Mutating an antibody Fv against a bacterial replication protein

The target was a bacterial replication protein, possibly a single domain of it: MAHAFGRYRNVFLSSAELAELQTELPSLWEHYIERLSEYMESSGKGYKNHVATIRRWANADKKKEEPPARNRDYSVEEGETI

The starting Fv, numbered sequentially along each chain: VH: QVQLVQSGAEMKKPGSSVKVSCKASGGTLLSRPLDWVRQAPGQGLEWMGGIFGKQRITKYAEKFQGRLTITADRATNTAYMELSSLRFEDTAIYYCARLVPLKKGDGEALYWGQGTLVTVSS VL: DIVMTQSPLSLPVTPGEPASISCRSNQSLLYFEGINQLNWYLQRPGQSPQVLIYFASNRAPGVPDRFSGSGSGTDFTLKISRVEAEDVGVYYCMQSFMSPLTFGPGTKVDIK

Predicted starting complex, target first:
């Protein structure tokens, strides 16, 4: 059963896939979930396999030896907050 | 101000369908996840499903798969849930709720509509 | 799905007394930067739920400071230092770690 993750609830991972990512990326799995969530929402682009996309992005970052970007400036519309 | 205004109470017979609306103000409806949660008389809160983002991705709890449909109308900033094949146990208050940012800027919480009572009786 | 439990399920109190409500999840709710994806809601009689505490320990705007939240991972506590008549209702914890969003069974706080 896939569960929905990320700020926009648009990242779909099974319990097994989540556990795998937590093992493979013990300090970064949250960052990649949020990065994928934000990217899909902002770009309108979708992916068939979210865990594979996260793995691909993580491998690409390892080659560059750069930490993943951290974005705390979420889009907030006027009157949206409580 | 964030507001979610739902349609009025419904009296339904078993086997029929109900469609409940949830109109948002204080932001674009689909800029945040919108969830539907129900509460049977004297019972707790039960997540039914949600609609997410500009692509209108939907997810349903397994028990409602096949008879729950969640949609949204961007022009009117309104979400809908439609539950078919109603049974007596579907008698409940149905809430829409949005997971929205707090004014402090460091968190998120559900903001709830006023609820819609759906009564299923013969 | 993440299972949430609460204790007690019923909590009669005398005004002015403290109250304490426990919430437990069957898996860790820790997420990004060690933030617990756990909220507390109060549903007063005849009303919709409203947020009291977000991220386990932060009071929502306008919530009196007699309400406090604590805990991390799988174990969380909501405390009311001095219960007032307006605090009557059902208190729910909720995880927002993933969808389906899941709730505790609720703790009904009543005045004796």

All structures here were computer models, and the effects on binding were predicted from them rather than measured.

1. With light Ser96 to Phe, engagement with the target was predicted to be severely impaired relative to the starting design, the first baseline. This CDR-L3 serine had hydrogen bonded through its backbone to target Arg9, and the mutant could not be placed reliably on the target. Phenylalanine has the same backbone groups, so the likely trouble was a bulky ring crowding the site or distorting the loop.

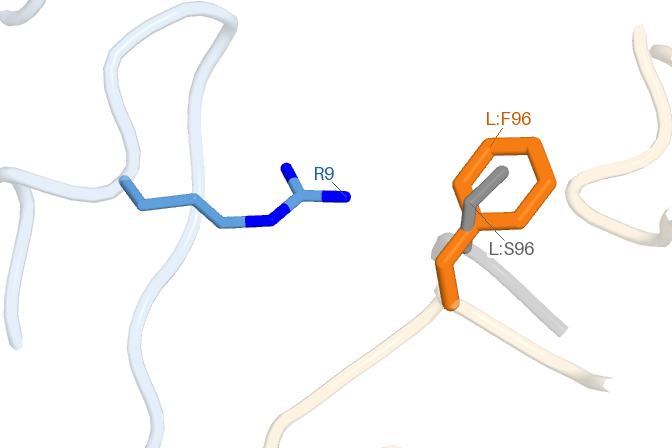
Light Ser96 to Phe, overlaid on the baseline pose, with the old side chain gray, the new one orange and target Arg9 blue. Throughout, dashed lines are the polar contacts of just the one model drawn; the text counts only contacts that most of the models share.

2. In silico, light Glu33 to Asp sharply lowered affinity. The glutamate, in CDR-L1, had formed salt bridges with target Arg70 and Arg72, whereas the mutant had no dependable binding mode. Aspartate keeps the charge but is a methylene shorter, which may have left the arginines out of reach.

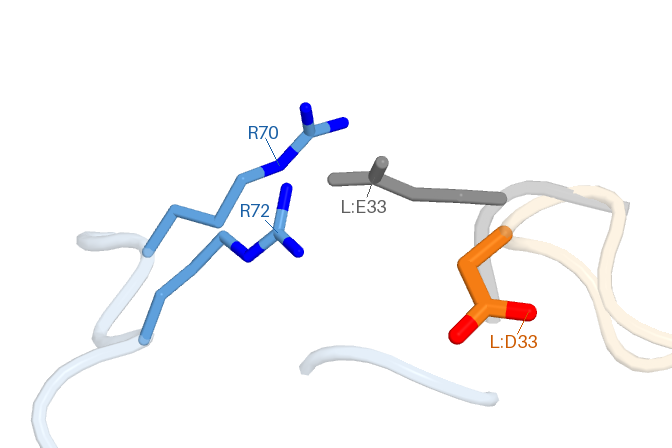
Light Glu33 to Asp, overlaid on the baseline pose, with target Arg70 and Arg72.

3. When heavy Glu108 to Leu was modeled, the complex was strongly destabilized. This CDR-H3 residue had made a salt bridge with target Arg7, and with leucine the placement of the Fv became uncertain. A hydrocarbon side chain cannot pair with arginine, which plausibly contributed in this pose.

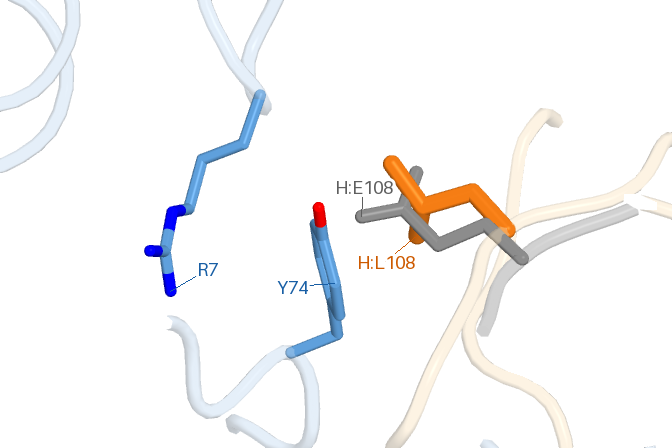
Heavy Glu108 to Leu, with target Arg7 and Tyr74.

4. Heavy Gln55 to Asn came out worse than the baseline in predicted binding. From CDR-H2, the glutamine had hydrogen bonded to the backbone of Gly44 in a target loop, while asparagine only grazed that residue. The amide was still there, but its shorter tether probably made it a poorer fit.

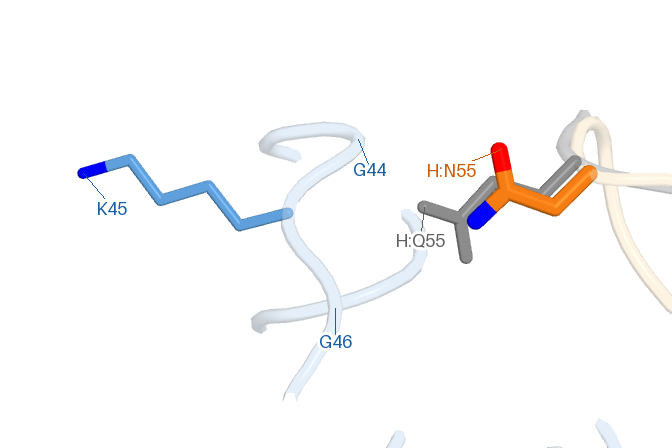
Heavy Gln55 to Asn, with target Gly44, Lys45 and Gly46.

5. Once the Fv took on light Met98 to Thr, its expected engagement with the target fell steeply. The CDR-L3 methionine had lain against His3 and Phe5 on a target strand, and no convincing complex emerged without it. Threonine is short, polar and branched, so it presumably could not follow those rings as a long, flexible methionine could.

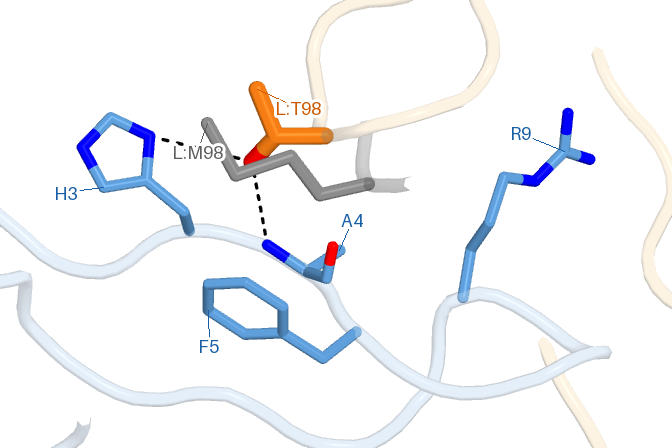
Light Met98 to Thr, with target His3, Ala4, Phe5 and Arg9.

6. In silico, heavy Val100 to Ser raised affinity, and this mutant became the baseline. The CDR-H3 valine had rested against Ile82 at the target's C-terminus. With serine the pose shifted, and the new residue hydrogen bonded to target Arg9. Heavy Asp35 gained a salt bridge to that same arginine, heavy Leu102 met target Tyr8, and the light Ser99 backbone bonded to target His3. An unfavorable approach between heavy Arg32 and target Arg7, both positive, also disappeared. In exchange, heavy Pro33 lost target Tyr8 and heavy Gln55 lost its bond to target Gly44. My reading was that a small polar residue let Arg9 settle among better partners, though the benefit could have come from the whole rearrangement.

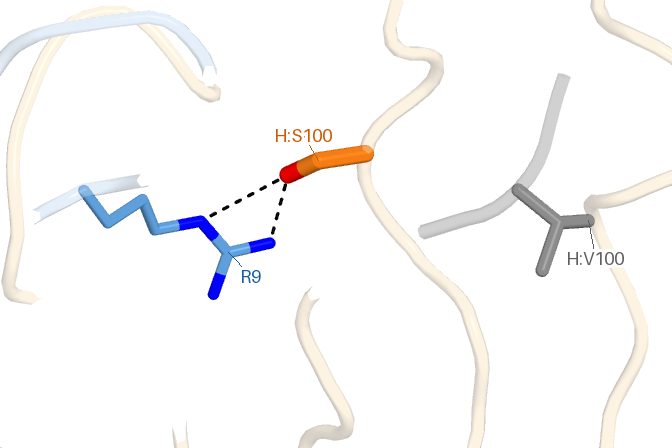
Heavy Val100 to Ser, with the old binder overlaid on the new pose and target Arg9 shown.

7. When heavy Ile57 to Asn was modeled, the stability of the complex was essentially unaffected, and the baseline kept isoleucine. That CDR-H2 side chain had sat against the target strand residues Asn10 and Phe12, whereas asparagine merely brushed Asn10. Giving up this packing at no clear cost suggested that it contributed little.

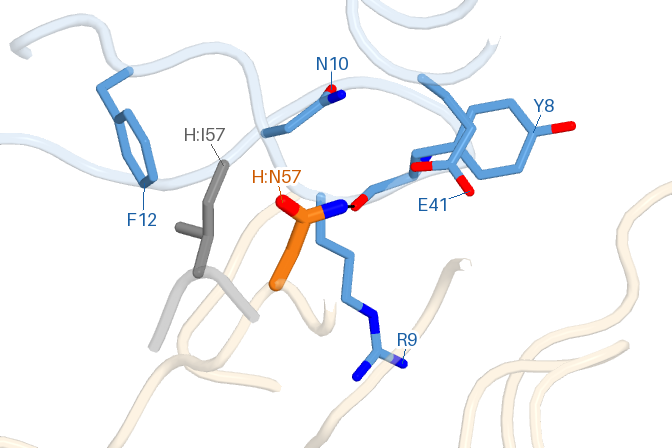
Heavy Ile57 to Asn, with target Tyr8, Arg9, Asn10, Phe12 and Glu41.

8. Against the baseline, heavy Pro33 to Thr was predicted to bind less well. Both residues touched target Arg9 from CDR-H1, so the differences lay nearby. The light Ser96 backbone picked up a hydrogen bond to Arg9, but the heavy Asp35 salt bridge and the light Leu101 contact with it were lost. The rigid proline may have helped hold the arginine where those partners could reach it.

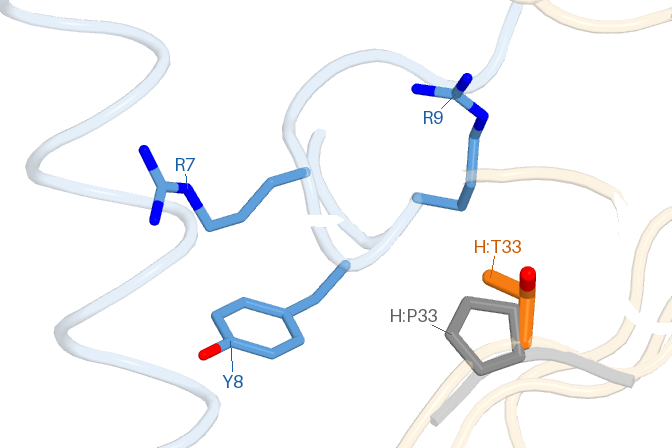
Heavy Pro33 to Thr, with target Arg7, Tyr8 and Arg9.

9. With light Leu30 to Asn, engagement with the target was likely to be preserved, and the mutation was not carried forward. The CDR-L1 leucine had only skimmed target Glu30, and asparagine made no consistent contact with the target. A position so far toward the rim apparently had little to lose.

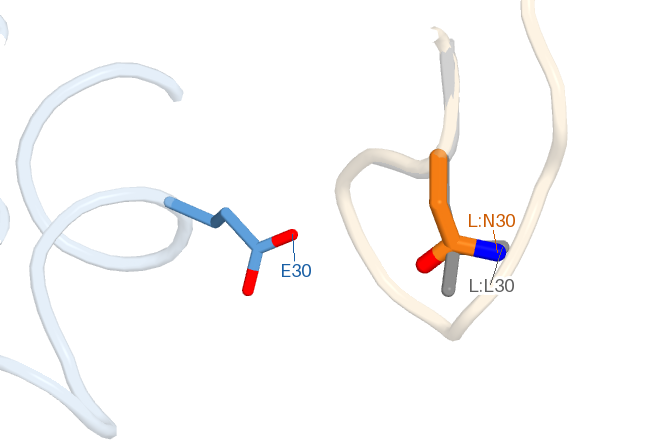
Light Leu30 to Asn, with target Glu30.

10. In silico, heavy Gln55 to Tyr greatly lowered affinity. In this baseline the glutamine leaned on target Gly44 without its earlier hydrogen bond, and the tyrosine mutant gave no trustworthy pose. Taken with the asparagine result, this pointed to a need for the right size and reach, with a shorter amide falling short and a large ring perhaps too hard to accommodate.

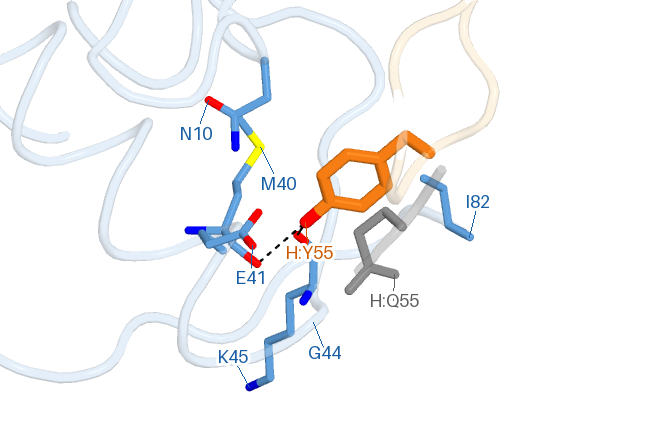
Heavy Gln55 to Tyr, with target Asn10, Met40, Glu41, Gly44, Lys45 and Ile82.

11. When light Tyr31 to Thr was modeled, the complex was badly destabilized. This CDR-L1 tyrosine had lain across Trp29, Glu30 and Glu34 on a target helix and hydrogen bonded to Glu34. The mutant's binding mode could not be pinned down. Threonine also carries a hydroxyl, but it probably lacked both the broad face to cover the helix and the length to reach the carboxylate.

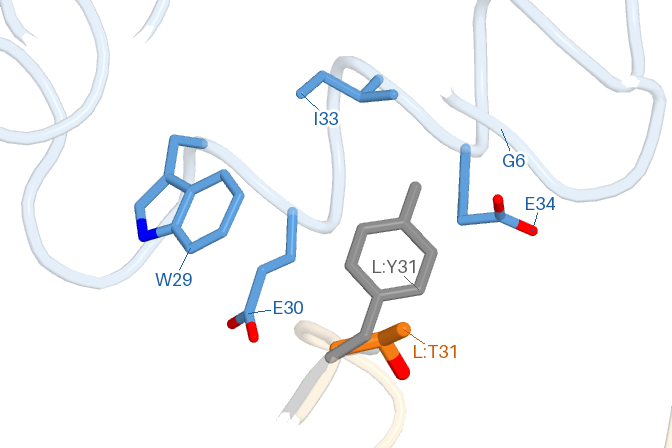
Light Tyr31 to Thr, overlaid on the baseline pose, with target Gly6, Trp29, Glu30, Ile33 and Glu34.

12. Light Met98 to Leu fared far worse than the baseline in predicted binding. Leucine still contacted target His3 and Phe5, just as methionine had, so the contacts did not explain the size of the drop. Since both threonine and leucine are branched, the site may have needed a slender, flexible chain. Hydrophobicity alone did not seem to be enough.

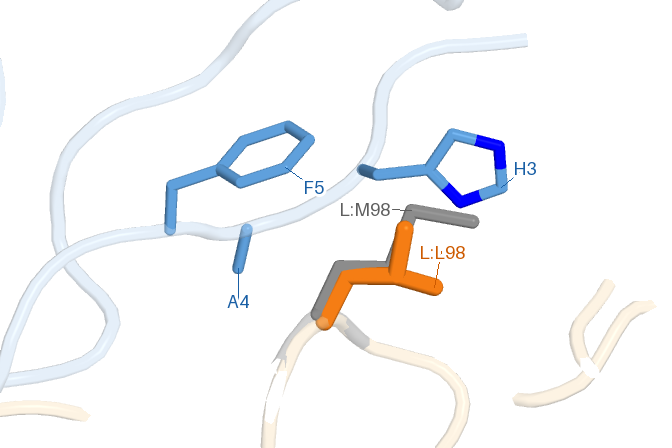
Light Met98 to Leu, with target His3, Ala4 and Phe5.

13. If the Fv carried heavy Ile57 to His, its engagement was expected to stay about the same, so the baseline stood. Histidine kept the contacts with target Asn10 and Phe12, and heavy Gln55 regained its hydrogen bond to the target Gly44 backbone, without a clear payoff. With aliphatic, amide and aromatic side chains all performing alike, position 57 looked permissive.

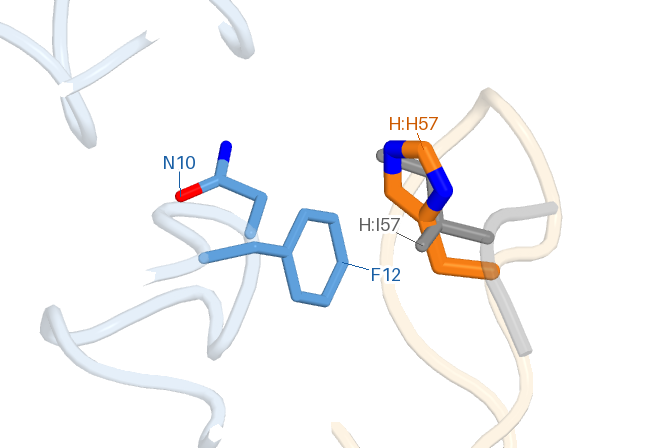
Heavy Ile57 to His, with target Asn10 and Phe12.

14. In silico, heavy Leu102 to Glu cut affinity drastically. The CDR-H3 leucine had nestled against target Tyr8. Glutamate touched both Tyr8 and target Arg7, and the bond from heavy Gln55 to target Gly44 returned, so the contacts alone gave little reason for the loss. No salt bridge formed with Arg7, however, and the carboxylate may have been partly stripped of water without a partner to compensate.

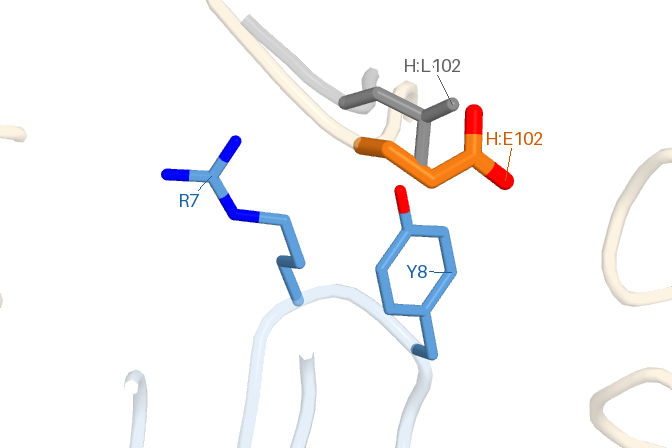
Heavy Leu102 to Glu, with target Arg7 and Tyr8.

15. When light Phe97 to Leu was modeled, the complex was destabilized. The CDR-L3 ring had fitted against a hydrophobic cluster of target Phe5, Leu18 and Trp29, where a strand met helical residues. Leucine made only glancing contact with target Ala4 and Phe5. It was suitably nonpolar but apparently too small to span the cluster.

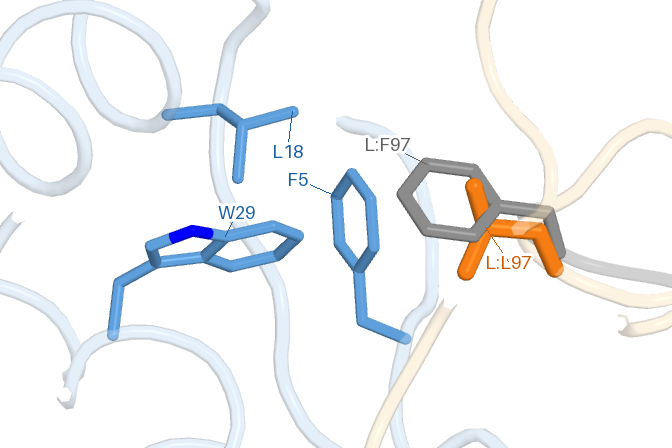
Light Phe97 to Leu, with target Phe5, Leu18 and Trp29.

16. Light Ser99 to Ala beat the baseline in predicted binding and replaced it, with heavy Ser100 retained. The CDR-L3 serine had touched target Ala4, bonded to its backbone through both main chain and hydroxyl, and made a backbone hydrogen bond to target His3. Alanine kept only the main-chain pairing with Ala4. Meanwhile light Asp1 regained hydrogen bonds to His3, and heavy Leu102 lost target Tyr8. The hydroxyl was evidently dispensable, and removing it may have eased the fit along the strand, although the contacts did not settle the cause.

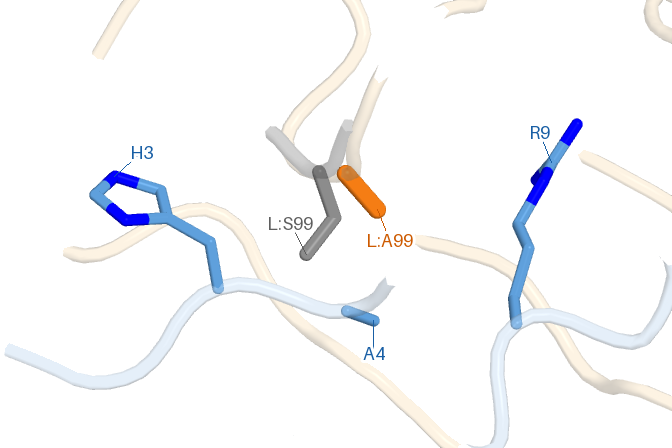
Light Ser99 to Ala, with target His3, Ala4 and Arg9.

17. With heavy Glu108 to Asp, engagement was predicted to be impaired, and glutamate stayed. By now it had no persistent target contact, while aspartate touched target Tyr74 in a shifted pose. The heavy Gly26 backbone gained hydrogen bonds to target Thr81, but heavy Ser100 lost its bond to target Arg9, heavy Leu102 lost target Arg7, and heavy Arg32 again sat near the like-charged Arg7. As leucine had also done poorly here, glutamate may have helped set the shape or position of CDR-H3 beyond any direct contact.

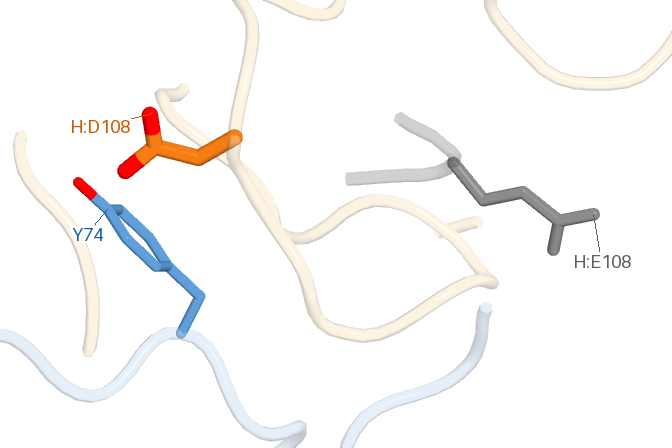
Heavy Glu108 to Asp, with the old binder overlaid on the new pose and target Tyr74 shown.

The best design was mutant 16, combining heavy Val100 to Ser with light Ser99 to Ala. It was predicted to bind far better than the start, with a confidently modeled interface.

Its sequence was: VH: QVQLVQSGAEMKKPGSSVKVSCKASGGTLLSRPLDWVRQAPGQGLEWMGGIFGKQRITKYAEKFQGRLTITADRATNTAYMELSSLRFEDTAIYYCARLSPLKKGDGEALYWGQGTLVTVSS VL: DIVMTQSPLSLPVTPGEPASISCRSNQSLLYFEGINQLNWYLQRPGQSPQVLIYFASNRAPGVPDRFSGSGSGTDFTLKISRVEAEDVGVYYCMQSFMAPLTFGPGTKVDIK

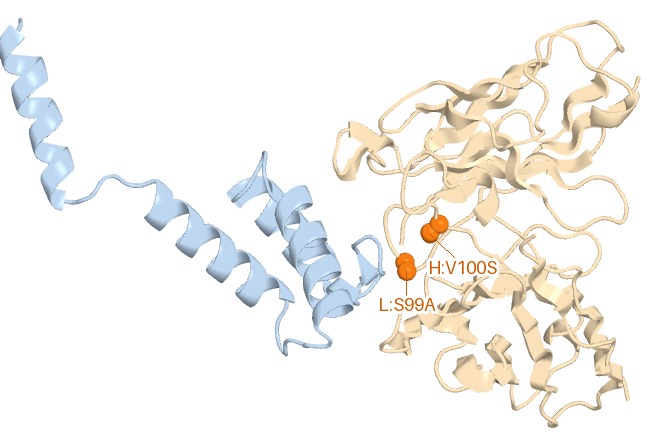
The whole final complex, with the target pale blue, the Fv pale orange and the side chains that differ from the start as orange spheres.

Overall, the predictions favored a binder organized around target Arg9, with an acid at heavy 35 for the salt bridge, a small hydroxyl at heavy 100, and heavy Pro33, heavy Phe52 and light Leu101 packed around it. Along the target's His3 to Phe5 strand, they favored unbranched methionine at light 98 and alanine at light 99, whose backbone paired with target Ala4. Aromatic side chains suited the helical surfaces, with light Phe97 on the target's Phe5, Leu18 and Trp29 cluster and light Tyr31 reaching target Glu34. The starting contacts with the target's C-terminal tail were absent from the final interface.

Heavy 57 and light 30 tolerated the substitutions tried. The predictions argued against large rings at light 96 or heavy 55, a negative charge at heavy 102, and smaller residues in place of light Tyr31 or Phe97. They also disfavored shortening light Glu33, heavy Gln55 or heavy Glu108, even with the same functional group, and disturbing the partners around target Arg9.